Changing a helical minibinder against a DUF1415 protein

The site on this DUF1415 domain-containing protein from Pseudomonadota posed a mixed chemical problem. Leucine, valine and isoleucine side chains lay among carboxylates and amides, so a binder had to cover nonpolar surface without burying polar groups unpartnered. The starting design was a 65-residue minibinder with three helices.

Target sequence: MLDKKIVIQQTQCWLDKFIIALNICPFASKERDKGSIRFFVDENSNLANVLENFVLECERLDQNDEIETTLFILGAMAEDFEDYLDFLDIANQLLISQGYEGVYQLASFHPQYMFAESEKDEAANYTNRSPYPMLHIIREESLEKALLTYPNPELIPENNIALCRKMGVEKTQAILSACLASS

Starting binder: PPGGYSEEEMPRRLRDLFDDVFADPETRRKFEYFDANPELADTPEEKALQRRLAELFKEKLAERR

A model of the two together, with the target as the first chain:
Amino acid sequence: MLDKKIVIQQTQCWLDKFIIALNICPFASKERDKGSIRFFVDENSNLANVLENFVLECERLDQNDEIETTLFILGAMAEDFEDYLDFLDIANQLLISQGYEGVYQLASFHPQYMFAESEKDEAANYTNRSPYPMLHIIREESLEKALLTYPNPELIPENNIALCRKMGVEKTQAILSACLASS
Amino acid sequence: PPGGYSEEEMPRRLRDLFDDVFADPETRRKFEYFDANPELADTPEEKALQRRLAELFKEKLAERR
């Protein structure tokens, strides 16, 4: 049985030790410090139940301004990366179907994340590798505002790739492994 | 409920989509079976249901575009 508290602690470690520490998402430290990042762990293995909870979490964002963004963690499904990609496609289409086009967007993270046409062991893949499969539910308005004041935001993905390549797979993997080993 | 979520308070648009996906009686019976038997998760039969559900969700969402 998956322990939600442990999953959240491991994900917080990844957020602090990888995402914020390496400036992968330069906007994350502010929201972490404000306590405005919601961690939601879905323990369902059934796609339909997970999709229901996903829409309900979007409604939660509608109703709760104090939640800036949600990390929707898949605790019991989509361990296979191809299954995750199917889920991601459905979730994106579901956002549109439920009237959230232009309101929320999804950033993808998965333990086995792989860029298109990349090798599995290529260091750049670690820009989007995480302890658990998850969706980062982002308010488009908030992202737009953040990008207006950030110099050269178009370079963020390229800088992240270059950093992960400079560090190499051994170092990036060690950070993630340490977070998974911590309680 | 606080935060606006529960199984019983599914939004109407989401309910309409789910009604379409589960209109097939065999799919609905299999979903109910595995929902009641979570220890059977990750069996080949359960994975086949999830793949079928993914296909149905993609189909019904495409109809709504």
């Amino acid at each position: 049985m998956l322990d939600k508290k442990i999953v959240i602690q491991q994900t917080q470690c990844w957020l602090d030790k990888f995402i914020i520490a390496l400036n992968i998402c330069p906007f994350a430290s502010k929201e972490r410090d404000k306590g405005s990042i919601r961690f939601f762990v879905d323990e369902n293995s059934n796609l339909a139940n997970v999709l229901e909870n996903f829409v309900l979490e979007c409604e939660r964002l509608d109703q709760n301004d104090e939640i800036e963004t949600t990390l929707f963690i898949l605790g019991a499904m989509a361990e296979d990366f191809e299954d995750y990609l199917d889920f991601l496609d459905i979730a994106n289409q579901l956002l549109i179907s439920q009237g959230y086009e232009g309101v929320y967007q999804l950033a993808s993270f998965h333990p086995q994340y792989m860029f298109a046409e990349s090798e599995k062991d290529e260091a750049a893949n670690y820009t989007n590798r995480s302890p658990y499969p998850m969706l980062h539910i982002i308010r488009e308005e908030s992202l737009e505002k953040a990008l207006l004041t950030y110099p050269n935001p178009e370079l963020i993905p390229e800088n992240n790739i270059a950093l992960c390549r400079k560090m190499g797979v051994e170092k990036t993997q060690a950070i993630l492994s340490a977070c998974l080993a911590s309680s | 409920p606080p935060g606006g979520y529960s199984e019983e308070e599914m939004p109407r648009r989401l309910r309409d989509l789910f009604d379409d996906v589960f209109a097939d009686p065999e799919t609905r019976r299999k979903f109910e079976y595995f929902d009641a038997n979570p220890e059977l998760a990750d069996t080949p039969e359960e994975k086949a249901l999830q793949r079928r559900l993914a296909e149905l969700f993609k189909e019904k969402l495409a109809e709504r575009r």

All structures and effects described here came from computation, and none was measured by experiment. Each mutant was compared with the parent sequence, meaning the best design up to that point. Changed positions always belong to the binder.

Mutant 1. The changes were F to Y at position 18 in helix 1 and E to G at position 46 in helix 3. F18 had packed against target A48 and E52, while E46 had only grazed target S45. Predicted binding was improved, and this became the parent sequence. Y18 stayed against A48 and hydrogen-bonded to the backbone of both A48 and E52, whereas G46 made no lasting contact. The added hydroxyl was the likelier cause, although the changes were not separated.

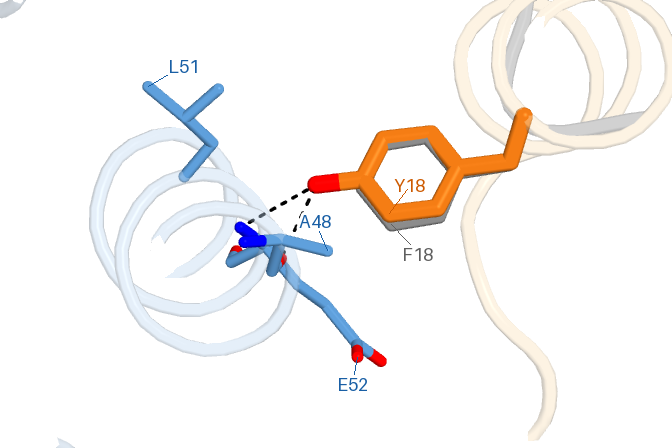
F to Y at position 18 beside target A48, L51 and E52, with the old side chain gray, the new one orange and target residues blue. Only one of the repeated predictions is pictured each time, with dashes for its possible hydrogen bonds; the text counts only contacts that most of the models share.

Mutant 2. R to M at position 13 was paired with L to E at position 53. R13 had lain against target Q98 and hydrogen-bonded to its backbone, and L53 had brushed target N46 and L47. Predicted binding was sharply reduced. M13 still touched Q98 but could not donate the hydrogen bond, and binder L14 lost its hold on Q98 too. E53 reached target L47 and the A48 backbone, which apparently did not compensate.

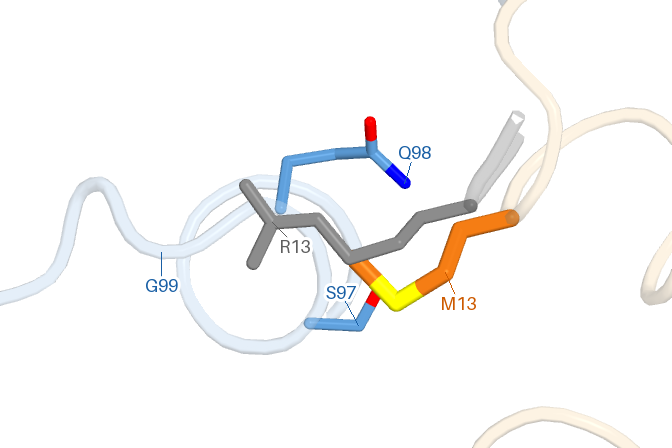
R to M at position 13, with target S97, Q98 and G99.

Mutant 3. Helix 2 received F to H at position 31 and A to R at position 36. F31 had rested on target N46, A48 and N49, while A36 had no consistent contact. Predicted binding was essentially unchanged, and the parent sequence was kept. H31 touched only N46, and R36 found no partner, suggesting that the phenyl ring's wider coverage was dispensable.

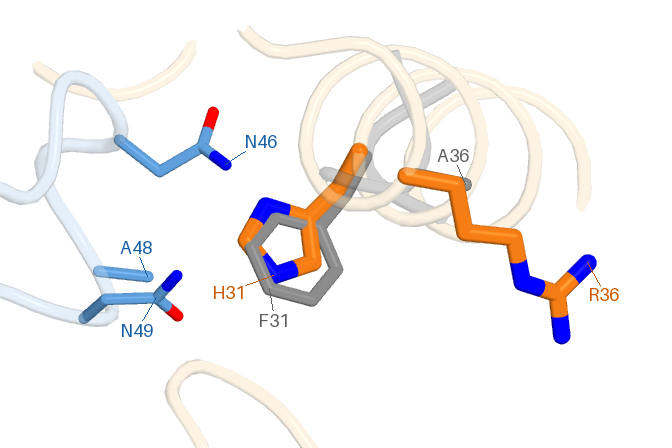
F to H at position 31 and A to R at position 36, with target N46, A48 and N49.

Mutant 4. Helix 3 received L to V at position 53 and L to Y at position 61. L53 had been marginal to the interface, whereas L61 had packed against target Q93 and L94. A large reduction in predicted binding followed. The binder could not be placed reliably, so new contacts were unknown. Tyrosine may have been too bulky there, or valine may have weakened the helix.

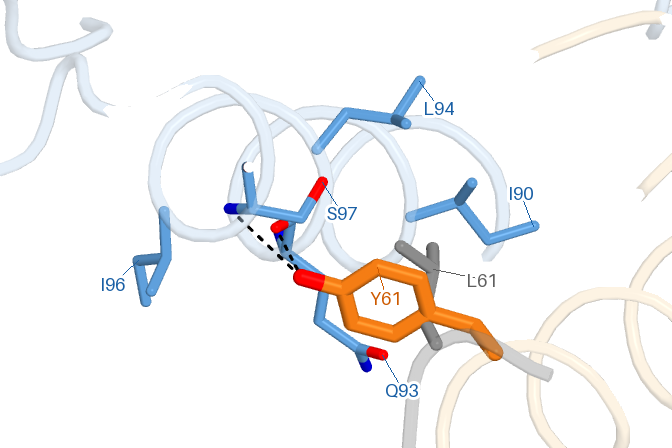
L to Y at position 61, with target I90, Q93, L94, I96 and S97.

Mutant 5. The changes were Y to M at position 5, R to E at position 13, Y to I at position 18 and L to F at position 61. On the target, Y5 had touched N53, L56 and R60, R13 had held Q98, Y18 had bonded to A48 and E52, and L61 had covered Q93 and L94. Predicted binding was greatly reduced. The binder shifted, bringing M5 onto Q98, while F61 kept the leucine's partners. E13 scarcely reached the target and I18 merely packed on E52, so lost hydrogen bonds at both positions plausibly contributed.

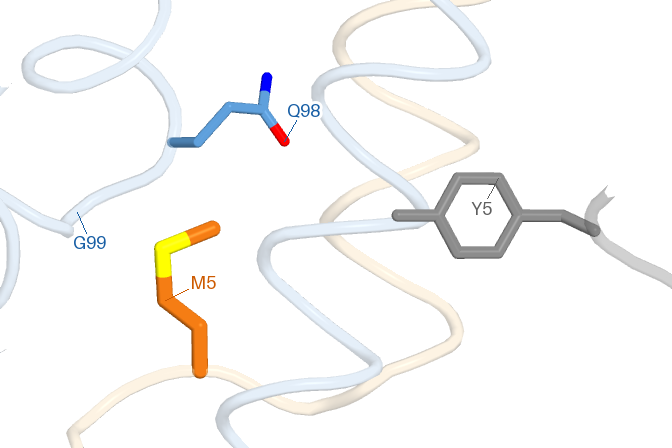
Y to M at position 5 near target Q98 and G99, with the old binder superimposed on the new pose.

Mutant 6. This combined L to K at position 14, R to G at position 51, F to Y at position 57 and K to R at position 58. L14 had touched target E52, V55 and Q98, and F57 had covered target L47, A48, L51 and I90. R51 and K58 had formed salt bridges with target D83 and D86, respectively. Predicted binding was severely reduced, and no dependable complex emerged. Placing a charge beside V55 and removing the partner of D83 were both possible causes.

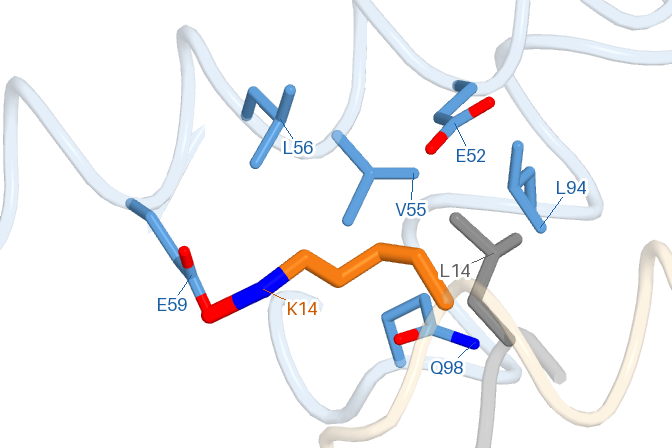
L to K at position 14, with target E52, V55, L56, E59, L94 and Q98.

Mutant 7. Two loop residues changed, P to E at position 2 and P to V at position 38. P2 had made no persistent contact, and P38 had skimmed target S45. Predicted binding was reduced. Neither replacement engaged the target, and binder Y5 left target L56. The contacts explained little, though the prolines may have restrained their loops.

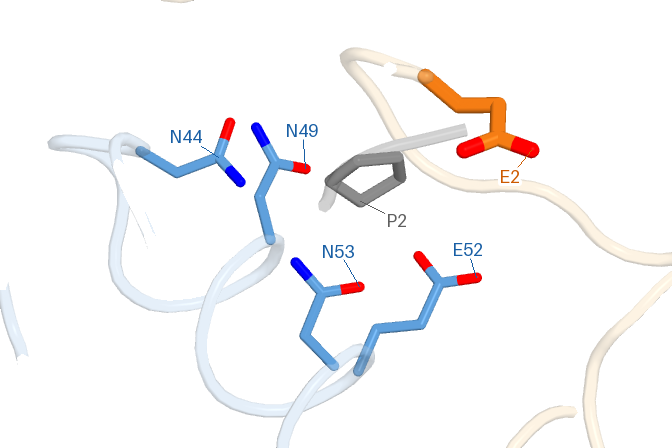
P to E at position 2, with target N44, N49, E52 and N53.

Mutant 8. The changes were P to M at position 2, Q to I at position 50, R to E at position 51 and R to G at position 64. Q50 had touched target N46 and bonded to the target L47 backbone, and R51 had paired with target D83. P2 had been free, and R64 had grazed target S97. The mutant showed much reduced predicted binding and no credible placement. Isoleucine could not supply the side-chain hydrogen bond, and glutamate would be expected to repel D83.

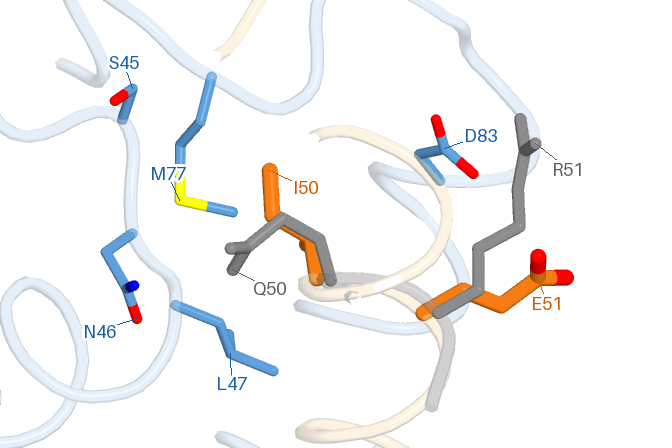
Q to I at position 50 and R to E at position 51, superimposed on the earlier design's pose, with target S45, N46, L47, M77 and D83.

Mutant 9. L to I at position 14 and Y to I at position 18 accompanied A to V at position 54 and R to E at position 65. L14 and Y18 had together engaged target A48, E52, V55 and Q98. A54 had lightly touched target L47 and I90, and R65 target Q93. Predicted binding was heavily reduced, leaving the binder's position uncertain. Three new beta-branched residues may have strained the helices, and the tyrosine hydroxyl was gone.

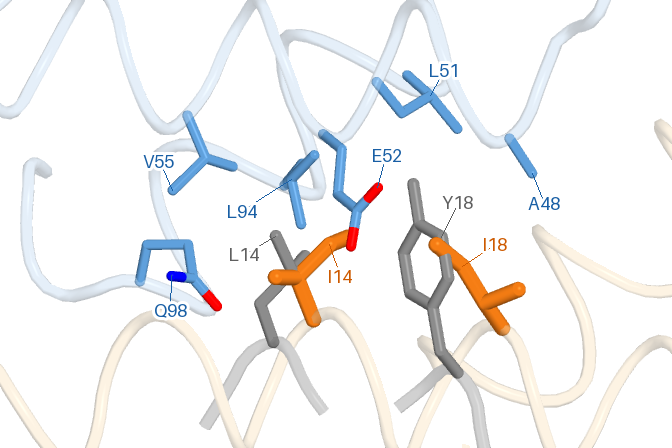
L to I at position 14 and Y to I at position 18, with target A48, L51, E52, V55, L94 and Q98.

Mutant 10. Y to W at position 18 came with L to F at position 61. Y18 had bonded to the backbone of target A48 and E52, and L61 had sat on target Q93 and L94. The pair reduced predicted binding by a wide margin. W18 packed against target A48, L51 and E52 without hydrogen bonds, F61 added no partners, and binder L14 lost its backbone bond to target Q98. Either larger ring could have disturbed the fit.

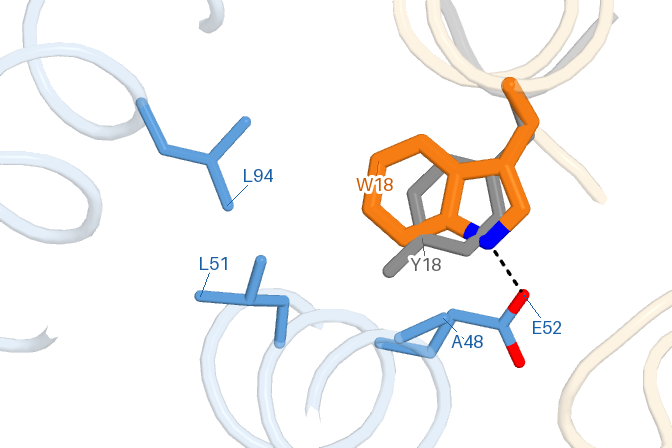
Y to W at position 18, with target A48, L51, E52 and L94.

Mutant 11. The changes were Y to L at position 5, in the N-terminal loop, and M to R at position 10, in helix 1. Y5 had lain on target N53, L56 and R60, and M10 on target E52. Predicted binding was improved, making this the parent sequence. The binder shifted, and L5 settled on target Q98 and G99. R10 packed against and hydrogen-bonded to target Q98 and Y100, while binder L14 gave up its Q98 bond and E52 contact. Arginine's reach and multiple donors probably suited this polar loop.

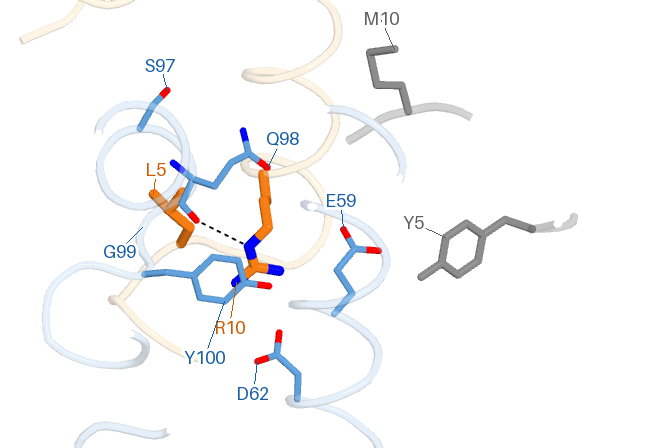
Y to L at position 5 and M to R at position 10, with target E59, D62, S97, Q98, G99 and Y100 and the old binder superimposed on the new pose.

Mutant 12. Two reversions were combined, R to M at position 10 and Y to F at position 18. R10 had bonded to target Q98 and Y100, and Y18 to target A48 and E52. Together they reduced predicted binding. M10 barely reached E52, and F18 retained only packing. This supported a role for the polar groups without showing which mattered more.

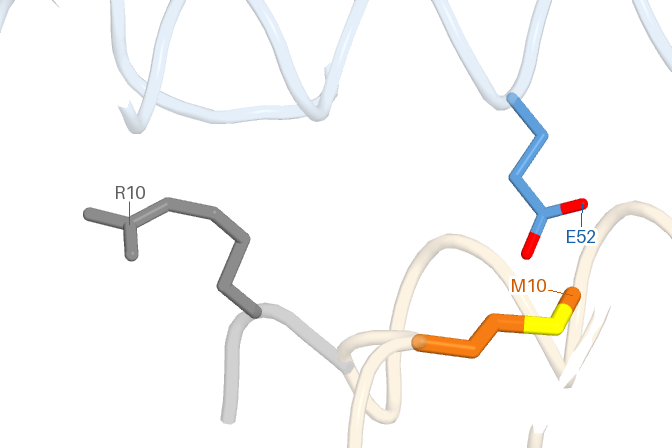
R to M at position 10 near target E52, with the old binder superimposed on the new pose.

Mutant 13. L to E at position 5 was joined by Y to R at position 18. L5 had covered target Q98 and G99, and Y18 had engaged target A48 and E52. The result was reduced predicted binding. R18 bonded to the A48 backbone and formed a salt bridge with E52, but E5 hardly touched Q98, and binder R10 lost one bond to it. The new charge pair apparently could not offset the lost packing.

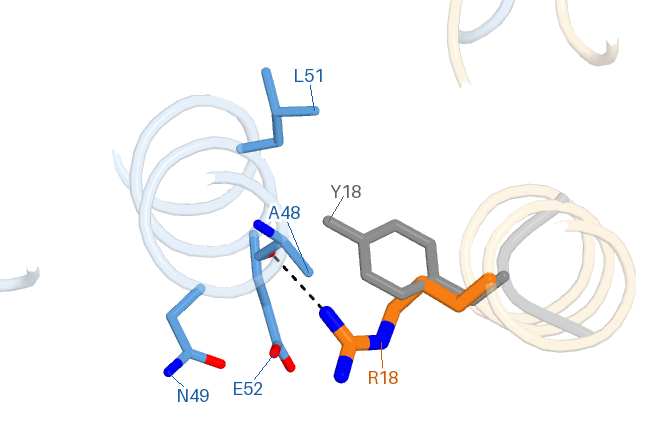
Y to R at position 18, with target A48, N49, L51 and E52.

Mutant 14. The changes were D to E at position 35 and L to M at position 61. D35 had hydrogen-bonded to target N49, and L61 had touched target Q93 and L94. Predicted binding was strongly reduced. Both replacements kept those partners, and M61 added target S97. Elsewhere, however, binder R51 lost target D83, binder F57 left target L47, and binder R10 lost a bond to target Q98. The longer side chains may have altered how the binder sat.

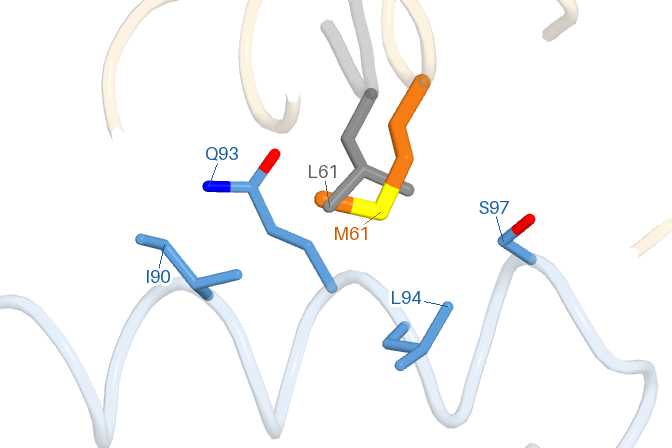
L to M at position 61, with target I90, Q93, L94 and S97.

Mutant 15. R to Q at position 10 was paired with R to K at position 65. R10 had held target Q98 and Y100, while R65 had brushed target Q93. Predicted binding was reduced relative to the parent sequence. Q10 touched target V55 and E59 and kept bonds to Y100 and, through its own backbone, Q98, but lost the bond to the Q98 backbone. Since K65 remained peripheral, the shorter, uncharged glutamine was the likelier cause.

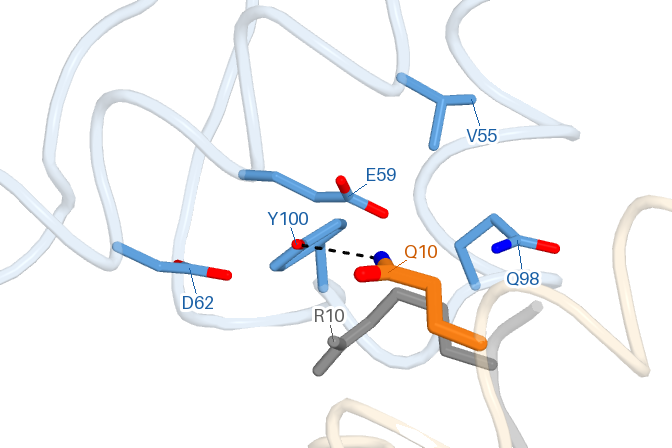
R to Q at position 10, with target V55, E59, D62, Q98 and Y100.

Mutant 16. This carried L to K at position 5, F to A at position 22, R to Y at position 51 and R to E at position 64. On the target, L5 had touched Q98 and G99, F22 had covered A48, R51 had paired with D83, and R64 had skimmed S97. Predicted binding was drastically reduced, with no trustworthy arrangement of the chains. Lost nonpolar packing and the missing salt bridge could each have contributed.

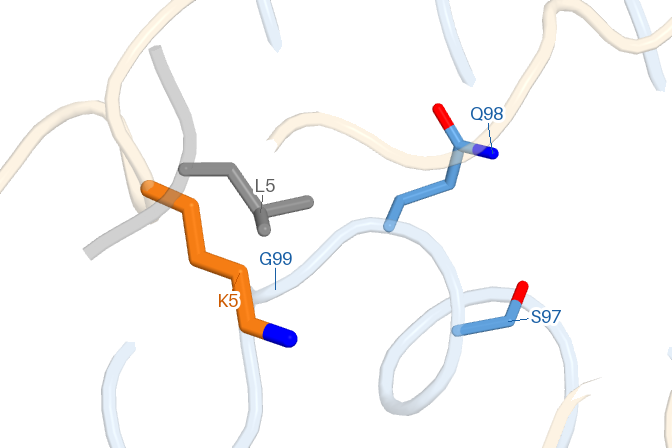
L to K at position 5, with target S97, Q98 and G99.

Mutant 17. The changes were G to S at position 3, G to K at position 4, L to Y at position 5 and F to H at position 31. G3 had shared a backbone hydrogen bond with target G99, and G4 had been free. L5 had touched target Q98 and G99, and F31 target N46, A48 and N49. Predicted binding was improved, and the mutant became the parent sequence. S3 bonded to the Q98 backbone and touched target Y100, K4 took over the G99 bond, and Y5 kept the leucine's partners. H31 bonded to N46, and binder R10 gained a salt bridge with target E59 while trading its bond to the Q98 backbone for one to the side chain. Because H31 had brought no gain in mutant 3, the loop changes seemed the likelier source.

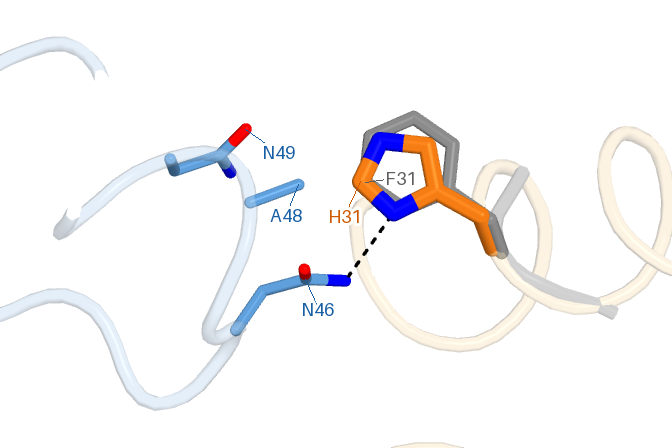
F to H at position 31, with target N46, A48 and N49.

Mutant 18. L to M at position 14 came with F to Y at position 57. L14 had touched target V55, and F57 target L47, A48, L51 and I90. Predicted binding remained about unchanged, so the parent sequence stayed. M14 extended to target L51 and L94, and Y57 kept the same partners, but binder Y18 lost its bonds to target A48 and E52. Gains and losses may have cancelled.

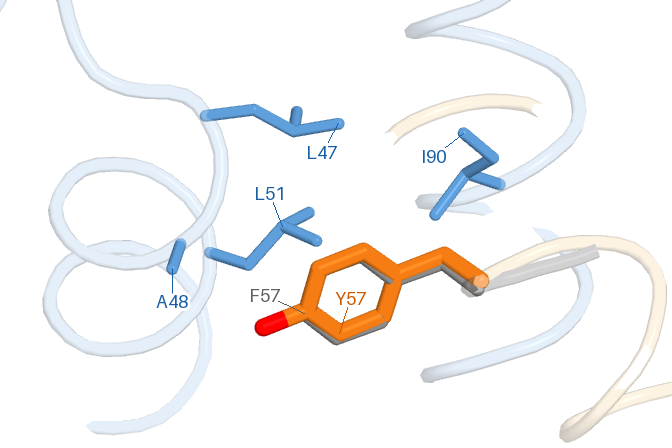
F to Y at position 57, with target L47, A48, L51 and I90.

Mutant 17 was the best design overall, with a confidently modelled interface and greatly improved predicted binding over the start. It carried S3, K4, R10, Y18, H31 and G46, with position 5 returned to tyrosine.

Final binder: PPSKYSEEERPRRLRDLYDDVFADPETRRKHEYFDANPELADTPEGKALQRRLAELFKEKLAERR

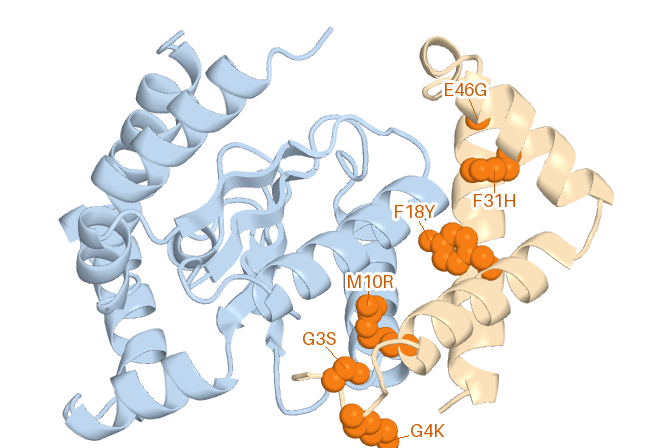
The whole final complex, with the target pale blue, the binder pale orange and side chains that differ from the start shown as orange spheres.

For this target, the predictions favored nonpolar packing bordered by well-placed hydrogen bonds and positive charges. At the target's Q98 to Y100 loop, they favored arginine at binder position 10, which also reached target E59, supported by serine at 3, a backbone bond from 4, leucine or tyrosine at 5 and arginine at 13. Tyrosine was preferred at binder position 18, where it could both cover target A48 and bond to the backbone. Binder position 14 accepted leucine or methionine against target V55, and 57 accepted phenylalanine or tyrosine over target L47, A48, L51 and I90. Position 31 tolerated phenylalanine or histidine. The best model also retained binder F22 on target A48, D35 and Q50 as hydrogen-bond partners, and R51 and K58 opposite target D83 and D86.

The predictions disfavored mutants that replaced L61 with a longer or aromatic residue, removed the positive charge at 10, 13 or 51, or put a charged residue at 5. Every change was made alongside others, so these preferences remained inferences, and added contacts alone did not ensure improved predicted binding.